A nanobody against chloroplast translation initiation factor IF-1

The target is chloroplastic translation initiation factor IF-1 from Lamiales: MTEQKWIHEGLITESLPNGMFRVQLDNGDVVLGYISGKIRRSFIRILPGDKVKIEGSRYDSTRGRIIYRLPKKDSKDSKKDSKDSKKDSKD

The starting nanobody, numbered sequentially like the target, is: QVKLEESGGGLVQAGGSLRLSCAASGSIFSFINMGWFRQAPGKEREFVADIRTGTGNTYYADSVKGRFTIYRDNYKNTVYLQMNSLKPEDTAVYYCNAVDVRTAEDYWGQGTQVTVSS

Predicted starting complex, target first:
């Protein structure tokens, strides 16, 4: 199993037709991702800006299955919320 | 209306070399990759090698590592597969493949026959 599969962390950069996503991997490559049955059944939406774990076969290096969405910390909304929460109350 | 055209196949003795070419034509070229698959009679199509457009990273099936080299001529949207130290088990129809980054569509060439005799 492990020799026939690879797993990378990736950033979703764009939603594409037919339920596909453009994913920039941690090694710099761009691949196509599709959601796993687990994600689909959990009603998790995958959006540009999300970080994901994606697995694929070394026999199809351009496509991979998005197996889960990583905790959201690099979205602009998250960063904006972090900046707002840094304010100290002063009286 | 992307079109992939392969060339360079043929008959060669074991230990010999061939270079395959795949030229892409059409109005828009935003491929994630360009690469090669092969299919021997009675077997499933299998990955051989590809090159990534953005990074230039190359990837090879284990069965061809060290013997095959993929490289790209960005000037003409052409990819090449240099096949050295050919073995009879490399006999197959070799297909060029590219994946469109915007539509996620596969494009396939018509295939070129490579036959390696002992």
């Amino acid at each position: 199993m492990t020799e026939q599969k690879w797993i990378h962390e990736g950033l979703i950069t764009e939603s594409l037709p037919n339920g596909m996503f453009r994913v920039q991997l941690d090694n710099g490559d761009v691949v196509l991702g599709y959601i796993s049955g687990k994600i689909r059944r959990s009603f998790i939406r995958i959006l540009p800006g999300d970080k994901v774990k994606i697995e694929g076969s070394r026999y199809d290096s351009t496509r991979g299955r998005i197996i889960y969405r990583l905790p959201k910390k690099d979205s602009k909304d998250s960063k904006k919320d972090s900046k707002d929460s840094k304010k100290d109350s002063k009286d | 209306q992307v079109k992939l055209e392969e060339s360079g196949g043929g008959l060669v003795q074991a230990g010999g070399s061939l270079r395959l070419s795949c030229a892409a034509s059409g109005s828009i070229f935003s491929f994630i990759n360009m690469g090669w698959f092969r299919q021997a009679p009675g077997k499933e199509r299998e990955f051989v090698a590809d090159i990534r457009t953005g990074t230039g990273n190359t990837y090879y099936a284990d069965s061809v590592k060290g013997r095959f080299t993929i490289y790209r001529d960005n000037y003409k949207n052409t990819v090449y597969l240099q096949m050295n130290s050919l073995k009879p088990e490399d006999t197959a129809v070799y297909y060029c493949n590219a994946v469109d980054v915007r539509t996620a569509e596969d494009y396939w060439g018509q295939g070129t026959q490579v036959t390696v005799s002992s």

All structures and binding outcomes described here are computed predictions, not measurements.

The first candidate carries N33H in CDR1. Modeling suggests that the binder loses affinity with this mutation. The original asparagine rests against target T62, whereas the histidine variant cannot be placed on the target with confidence. The site may have little room for a ring.

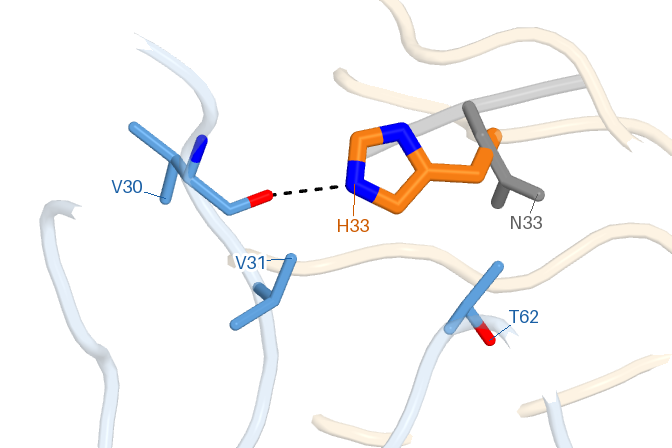
Binder mutation N33H near target V30, V31 and T62, with the old side chain in gray, the new one in orange and target residues in blue. Here and below, any dashes link polar atoms that lie close in one sampled model; the text counts only contacts that most of the models share.

The next candidate, N33F+V101L+D106Y, is predicted to bind more weakly than the best design so far, still the starting sequence. In that design, N33 meets target T62, while in CDR3, V101 lies against target R22 and D106 forms a salt bridge with target R63. The variant has no reliable pose, so the blame cannot be divided, although it again puts a ring at position 33.

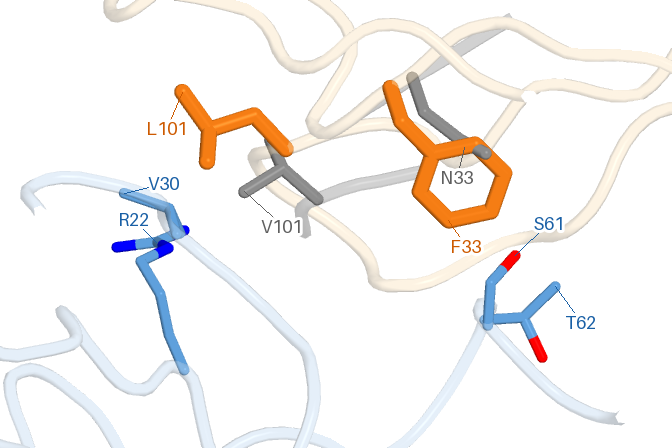
V101L and N33F, with target R22, V30, S61 and T62.

Predicted binding after F31L, in CDR1, is better than that of the best design so far. Neither phenylalanine nor leucine touches the target consistently, and neighboring I32 even loses its contact with target L32. The contacts do not explain the gain. F31L is carried forward.

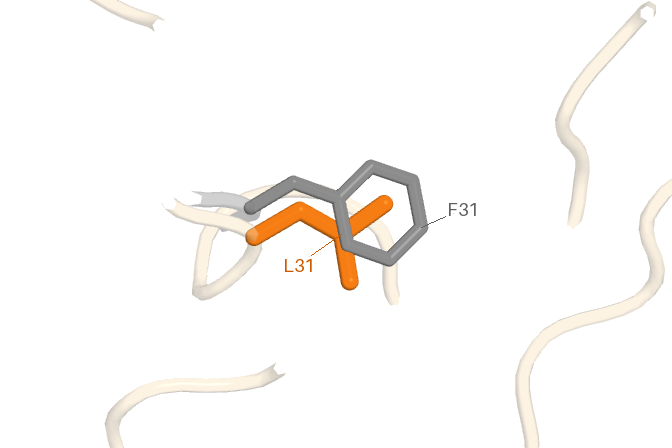
F31L, with the old binder laid onto the new pose and no target residue close enough to draw.

D50T+R52W, in CDR2, disfavors binding in the model. Position 50 only grazes target S61 with either side chain. R52, however, forms a salt bridge with target D29 and hydrogen-bonds to target S61. Tryptophan lies against both residues and bonds to the backbone of target V30, but gives up those original polar links. An aromatic ring may be a poor substitute for a flexible cation here.

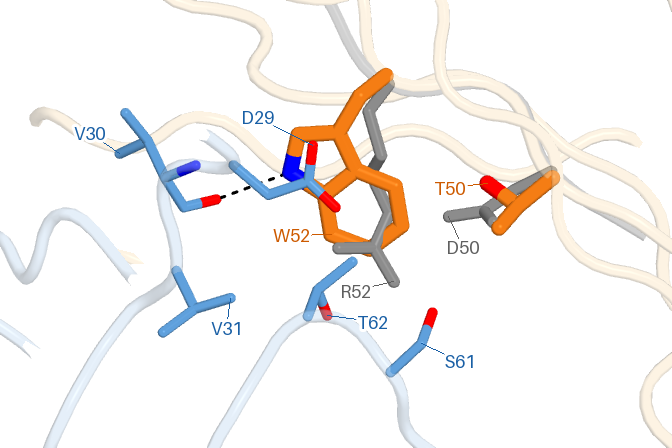
R52W and D50T, with target D29, V30, V31, S61 and T62.

As far as predicted binding goes, I32L+N33M+E105I is strongly detrimental. Beforehand, I32 nestles against target V30, V31 and T62, N33 also meets that threonine, and E105 in CDR3 just reaches target R63. Afterward, no dependable pose emerges. Reshaping two adjacent CDR1 side chains may spoil their fit, but no single mutation can be held responsible.

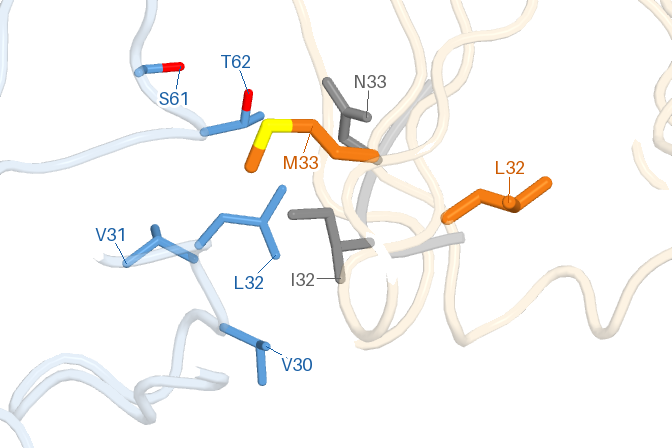
I32L and N33M near target V30, V31, L32 and T62, with the variant laid onto the earlier design's pose.

Modeling suggests that D50E+D106W costs the binder much of its affinity. The longer glutamate gains a hydrogen bond to target S61, but tryptophan abandons the salt bridge with target R63 and leans on target D60 instead. Binder A104 also loses its backbone hydrogen bond to that arginine, and binder R52 its salt bridge with target D29. These losses probably outweigh the new contacts.

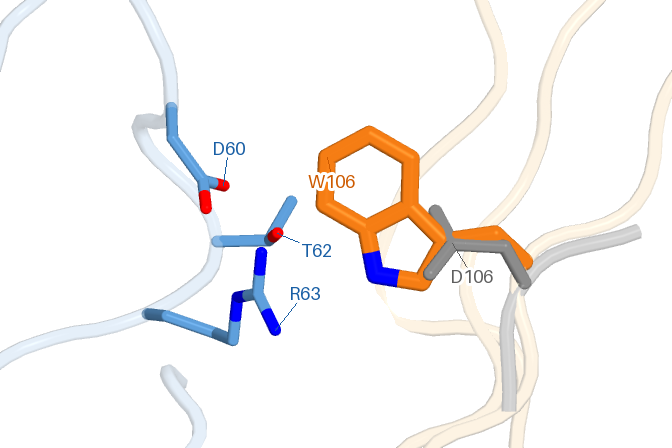
D106W, with target D60, T62 and R63.

Set against the best design so far, the I32L+R52H+T53I candidate is expected to bind far more weakly. T53 has no stable contact to lose, but I32 covers target V30 and V31, and R52 links target D29 and S61. The variant's placement is uncertain. Histidine, shorter than arginine and mostly uncharged, may be unable to maintain that link.

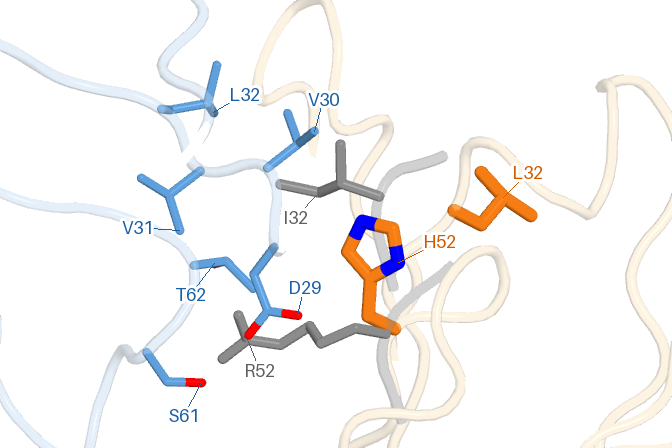
R52H and I32L near target D29, V30, V31 and S61, with the variant laid onto the earlier design's pose.

Computed binding after N57D, in CDR2, is far worse than that of the best design so far. The asparagine hydrogen-bonds to target D29, and with aspartate the model finds no convincing complex. Although the two side chains are nearly the same shape, the mutation replaces a hydrogen-bond donor with a negative charge beside another carboxylate. Repulsion is the likely explanation.

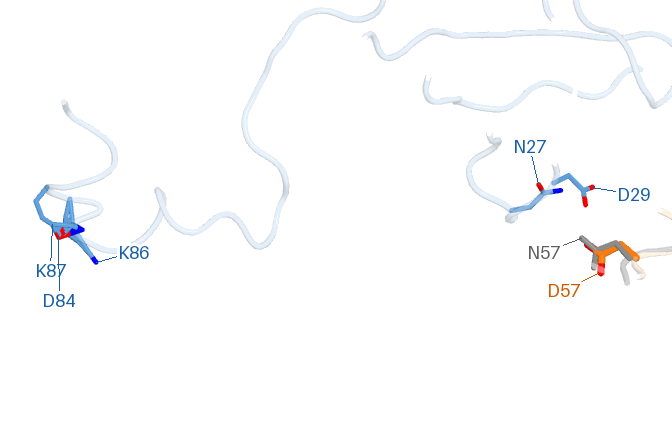
N57D, with target N27 and D29 among the residues drawn.

I32L+R52H+G54P is predicted to disfavor binding. The binder shifts on the target, and position 32 loses its steady contacts. Histidine meets target W6, D29 and V31 but leaves target S61, while proline touches target D29 and V30, where glycine had no lasting partner. Binder F47 separates from target Y59, and binder D62 loses its salt bridge with target R58. The new contacts apparently fail to repay the loss of the old arrangement.

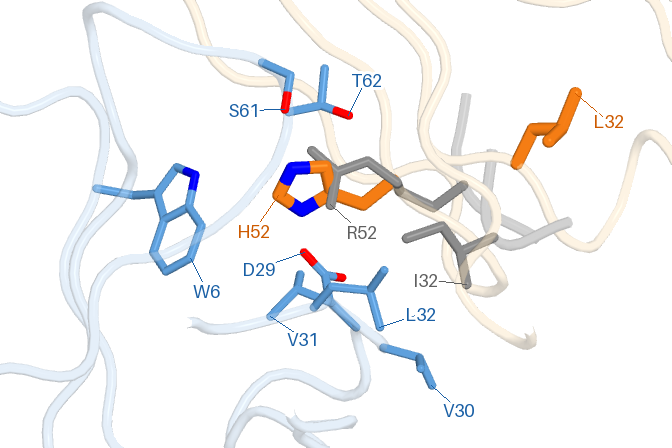
R52H and I32L, with target W6, D29, V30, V31, L32, S61 and T62.

For modeled binding, F29S+R52K is beneficial. Position 29, in CDR1, has no persistent target contact before or after. Lysine keeps arginine's packing against target D29 and S61 and its hydrogen bonds to the serine, though not the salt bridge, and binder D50 gains a hydrogen bond to the same serine. The slimmer cation may let its neighbor settle, but the two mutations cannot be credited separately. Both are carried forward.

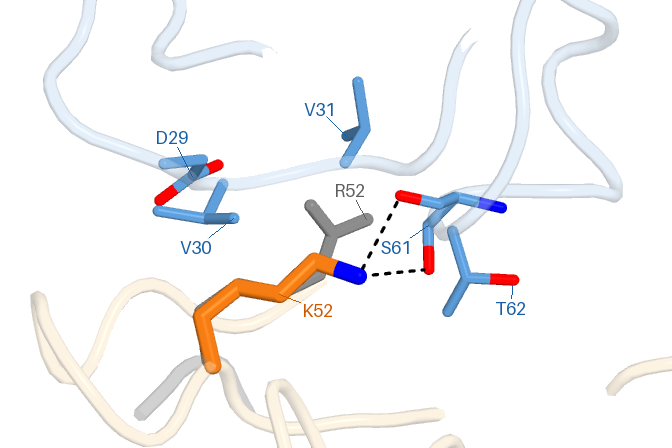
R52K, with target D29, V30, V31, S61 and T62.

Modeling suggests a large loss of affinity with T55I+D106N. T55, in CDR2, sits against target G28 and D29 and hydrogen-bonds to the aspartate; isoleucine, lacking a hydroxyl, keeps only the glycine contact. Neutral N106 merely brushes target R63, where aspartate made a salt bridge. Both mutations remove polar pairings, which a new salt bridge from binder R102 to target E14 seemingly cannot replace.

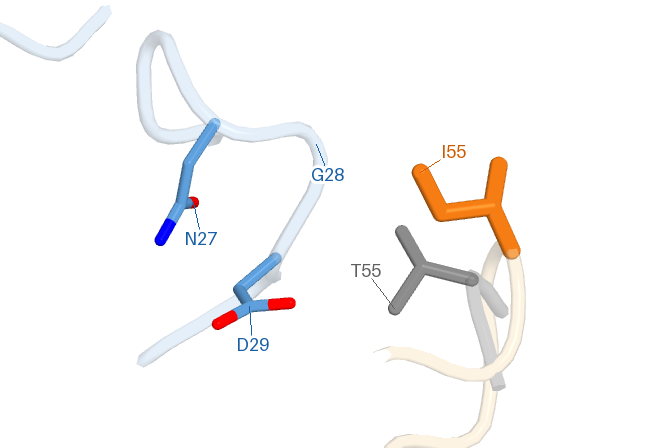
T55I, with target N27, G28 and D29.

The I32L+V101T+D106H candidate is likewise predicted to bind far more weakly than the best design so far. Leucine keeps the contacts with target V30 and T62 and adds target L32, and threonine trades valine's packing on target R22 for a hydrogen bond. Histidine, though, scarcely reaches target R63. The missing salt bridge is a plausible cause, along with lost packing by binder N33 and A104.

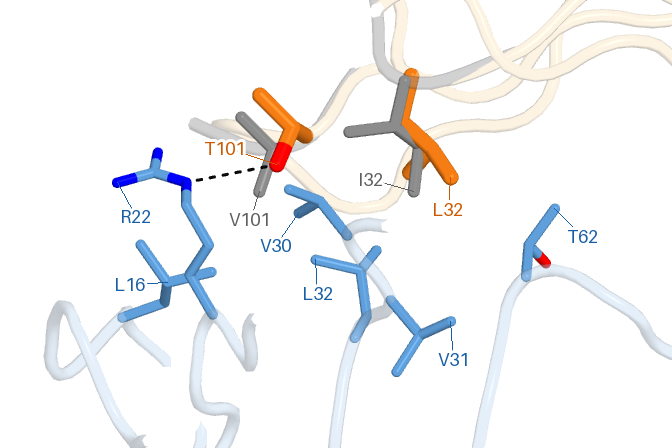
I32L and V101T, with target L16, R22, V30, V31, L32 and T62.

Predicted binding after A104G+D106L is far worse than that of the best design so far. Alanine touches target L32 and bonds through its backbone to target R63; glycine loses the bond and most of the packing. Leucine at position 106 finds no steady partner. CDR3 thus gives up both its polar links to target R63, which probably loosens the loop's hold.

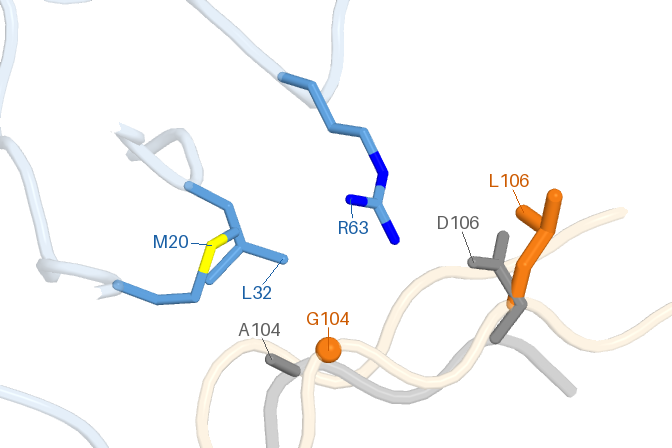
A104G and D106L, with target M20, L32 and R63.

Y59N+A104L disfavors binding in the prediction. Binder Y59, in CDR2, hydrogen-bonds to target N27 and D29, whereas asparagine bonds to the backbone of target R58. Leucine extends alanine's contact with target L32 to target L16, P17 and M20, but the backbone bond to target R63 disappears. The extra bulk may displace CDR3, and broader hydrophobic contact does not ensure a better design.

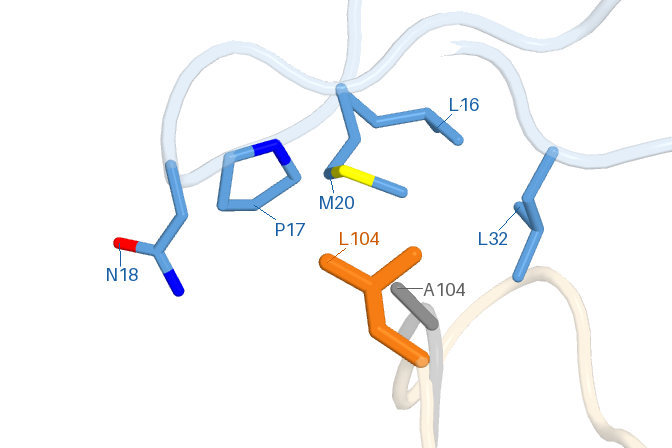
A104L, with target L16, P17, N18, M20 and L32.

As far as computed binding goes, K52H is highly detrimental. Lysine spans target D29 and S61, while the histidine variant yields no trustworthy pose. Because this mutation comes alone, it supports the earlier inference that position 52 needs a long, flexible, positive side chain.

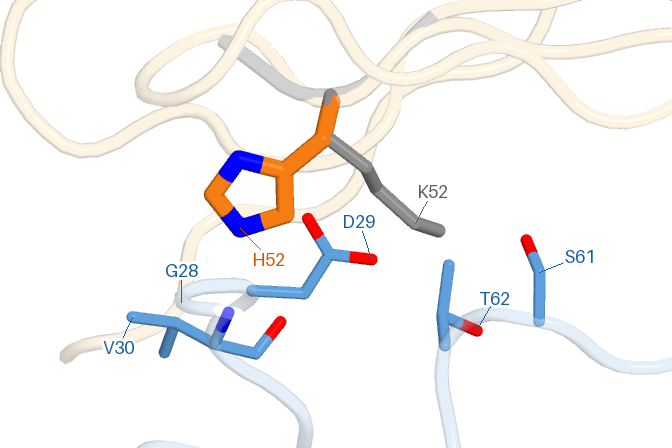
K52H near target G28, D29, V30, S61 and T62, with the variant laid onto the earlier design's pose.

Modeling suggests that the binder gains affinity with I28T+Y59N+V101I. Position 28, in CDR1, makes no steady contact either way, and N59 gives up tyrosine's bonds to target N27 and D29, only skimming target S61. Isoleucine keeps valine's contact with target R22, and its extra carbon brings target V30 and L32 within reach. Binder K52 trades a hydrogen bond to target S61 for one to the backbone of target V30, R102 pairs with target E14, and K65 no longer crowds the like-charged target R58. Fuller hydrophobic packing is an attractive explanation, though no mutation is isolated. All three are carried forward.

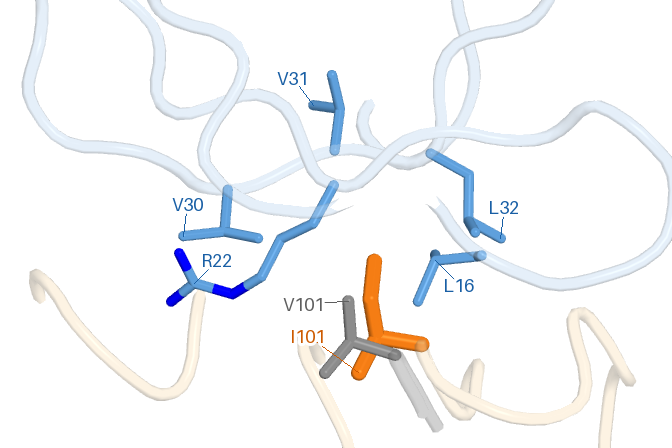
V101I, with target L16, R22, V30, V31 and L32.

Compared with the best design so far, the N57R+I101K candidate is expected to bind far more weakly. Arginine replaces asparagine's hydrogen bond to target D29 with a salt bridge, a seemingly good match. Lysine, however, loses isoleucine's packing on target V30 and L32 and puts a positive charge beside target R22. The salt bridge between binder R102 and target E14 also breaks. Position 101 is the likelier culprit, but the effects are not separated.

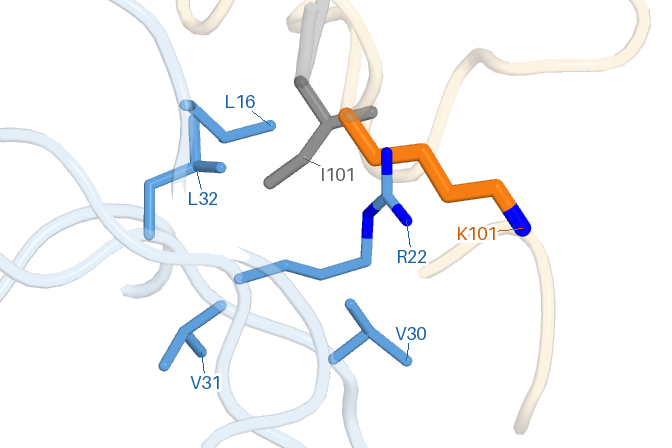
I101K, with target L16, R22, V30, V31 and L32.

The best design overall combines I28T+F29S+F31L+R52K+Y59N+V101I. It is predicted to bind far better than the starting nanobody, with a confidently modeled interface.

Its sequence is: QVKLEESGGGLVQAGGSLRLSCAASGSTSSLINMGWFRQAPGKEREFVADIKTGTGNTNYADSVKGRFTIYRDNYKNTVYLQMNSLKPEDTAVYYCNAVDIRTAEDYWGQGTQVTVSS

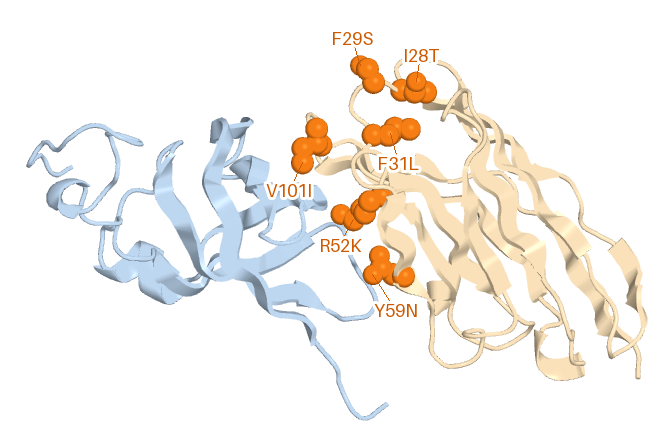
The whole final complex, with the target in pale blue, the binder in pale orange and the side chains that differ from the start as orange spheres.

Against this target, the predictions favor a hydrophobic center flanked by matched polar groups. Binder I32 and I101 supply branched aliphatic side chains for target V30, with I101 also covering target L32 and R22, and compact N33 fits against target T62. Around target D29 and S61, the favored arrangement is lysine at binder position 52, hydrogen-bonding T55 and N57, and D50 facing the serine. Target R63 is best served by aspartate at binder position 106 and the backbone of a small A104. Binder R102 and D62 add salt bridges to target E14 and R58, while F47 rests on target Y59.

The predictions argue most directly against histidine at binder position 33 or 52 and a negative charge at 57. With less certainty, since these mutations always come with others, they also discourage other bulky residues at 33, leucine at 32, removing the hydroxyl at 55, a polar or charged residue at 101, and resizing A104. Every candidate that gives up D106 is predicted to bind more weakly, so that acidic side chain is worth keeping.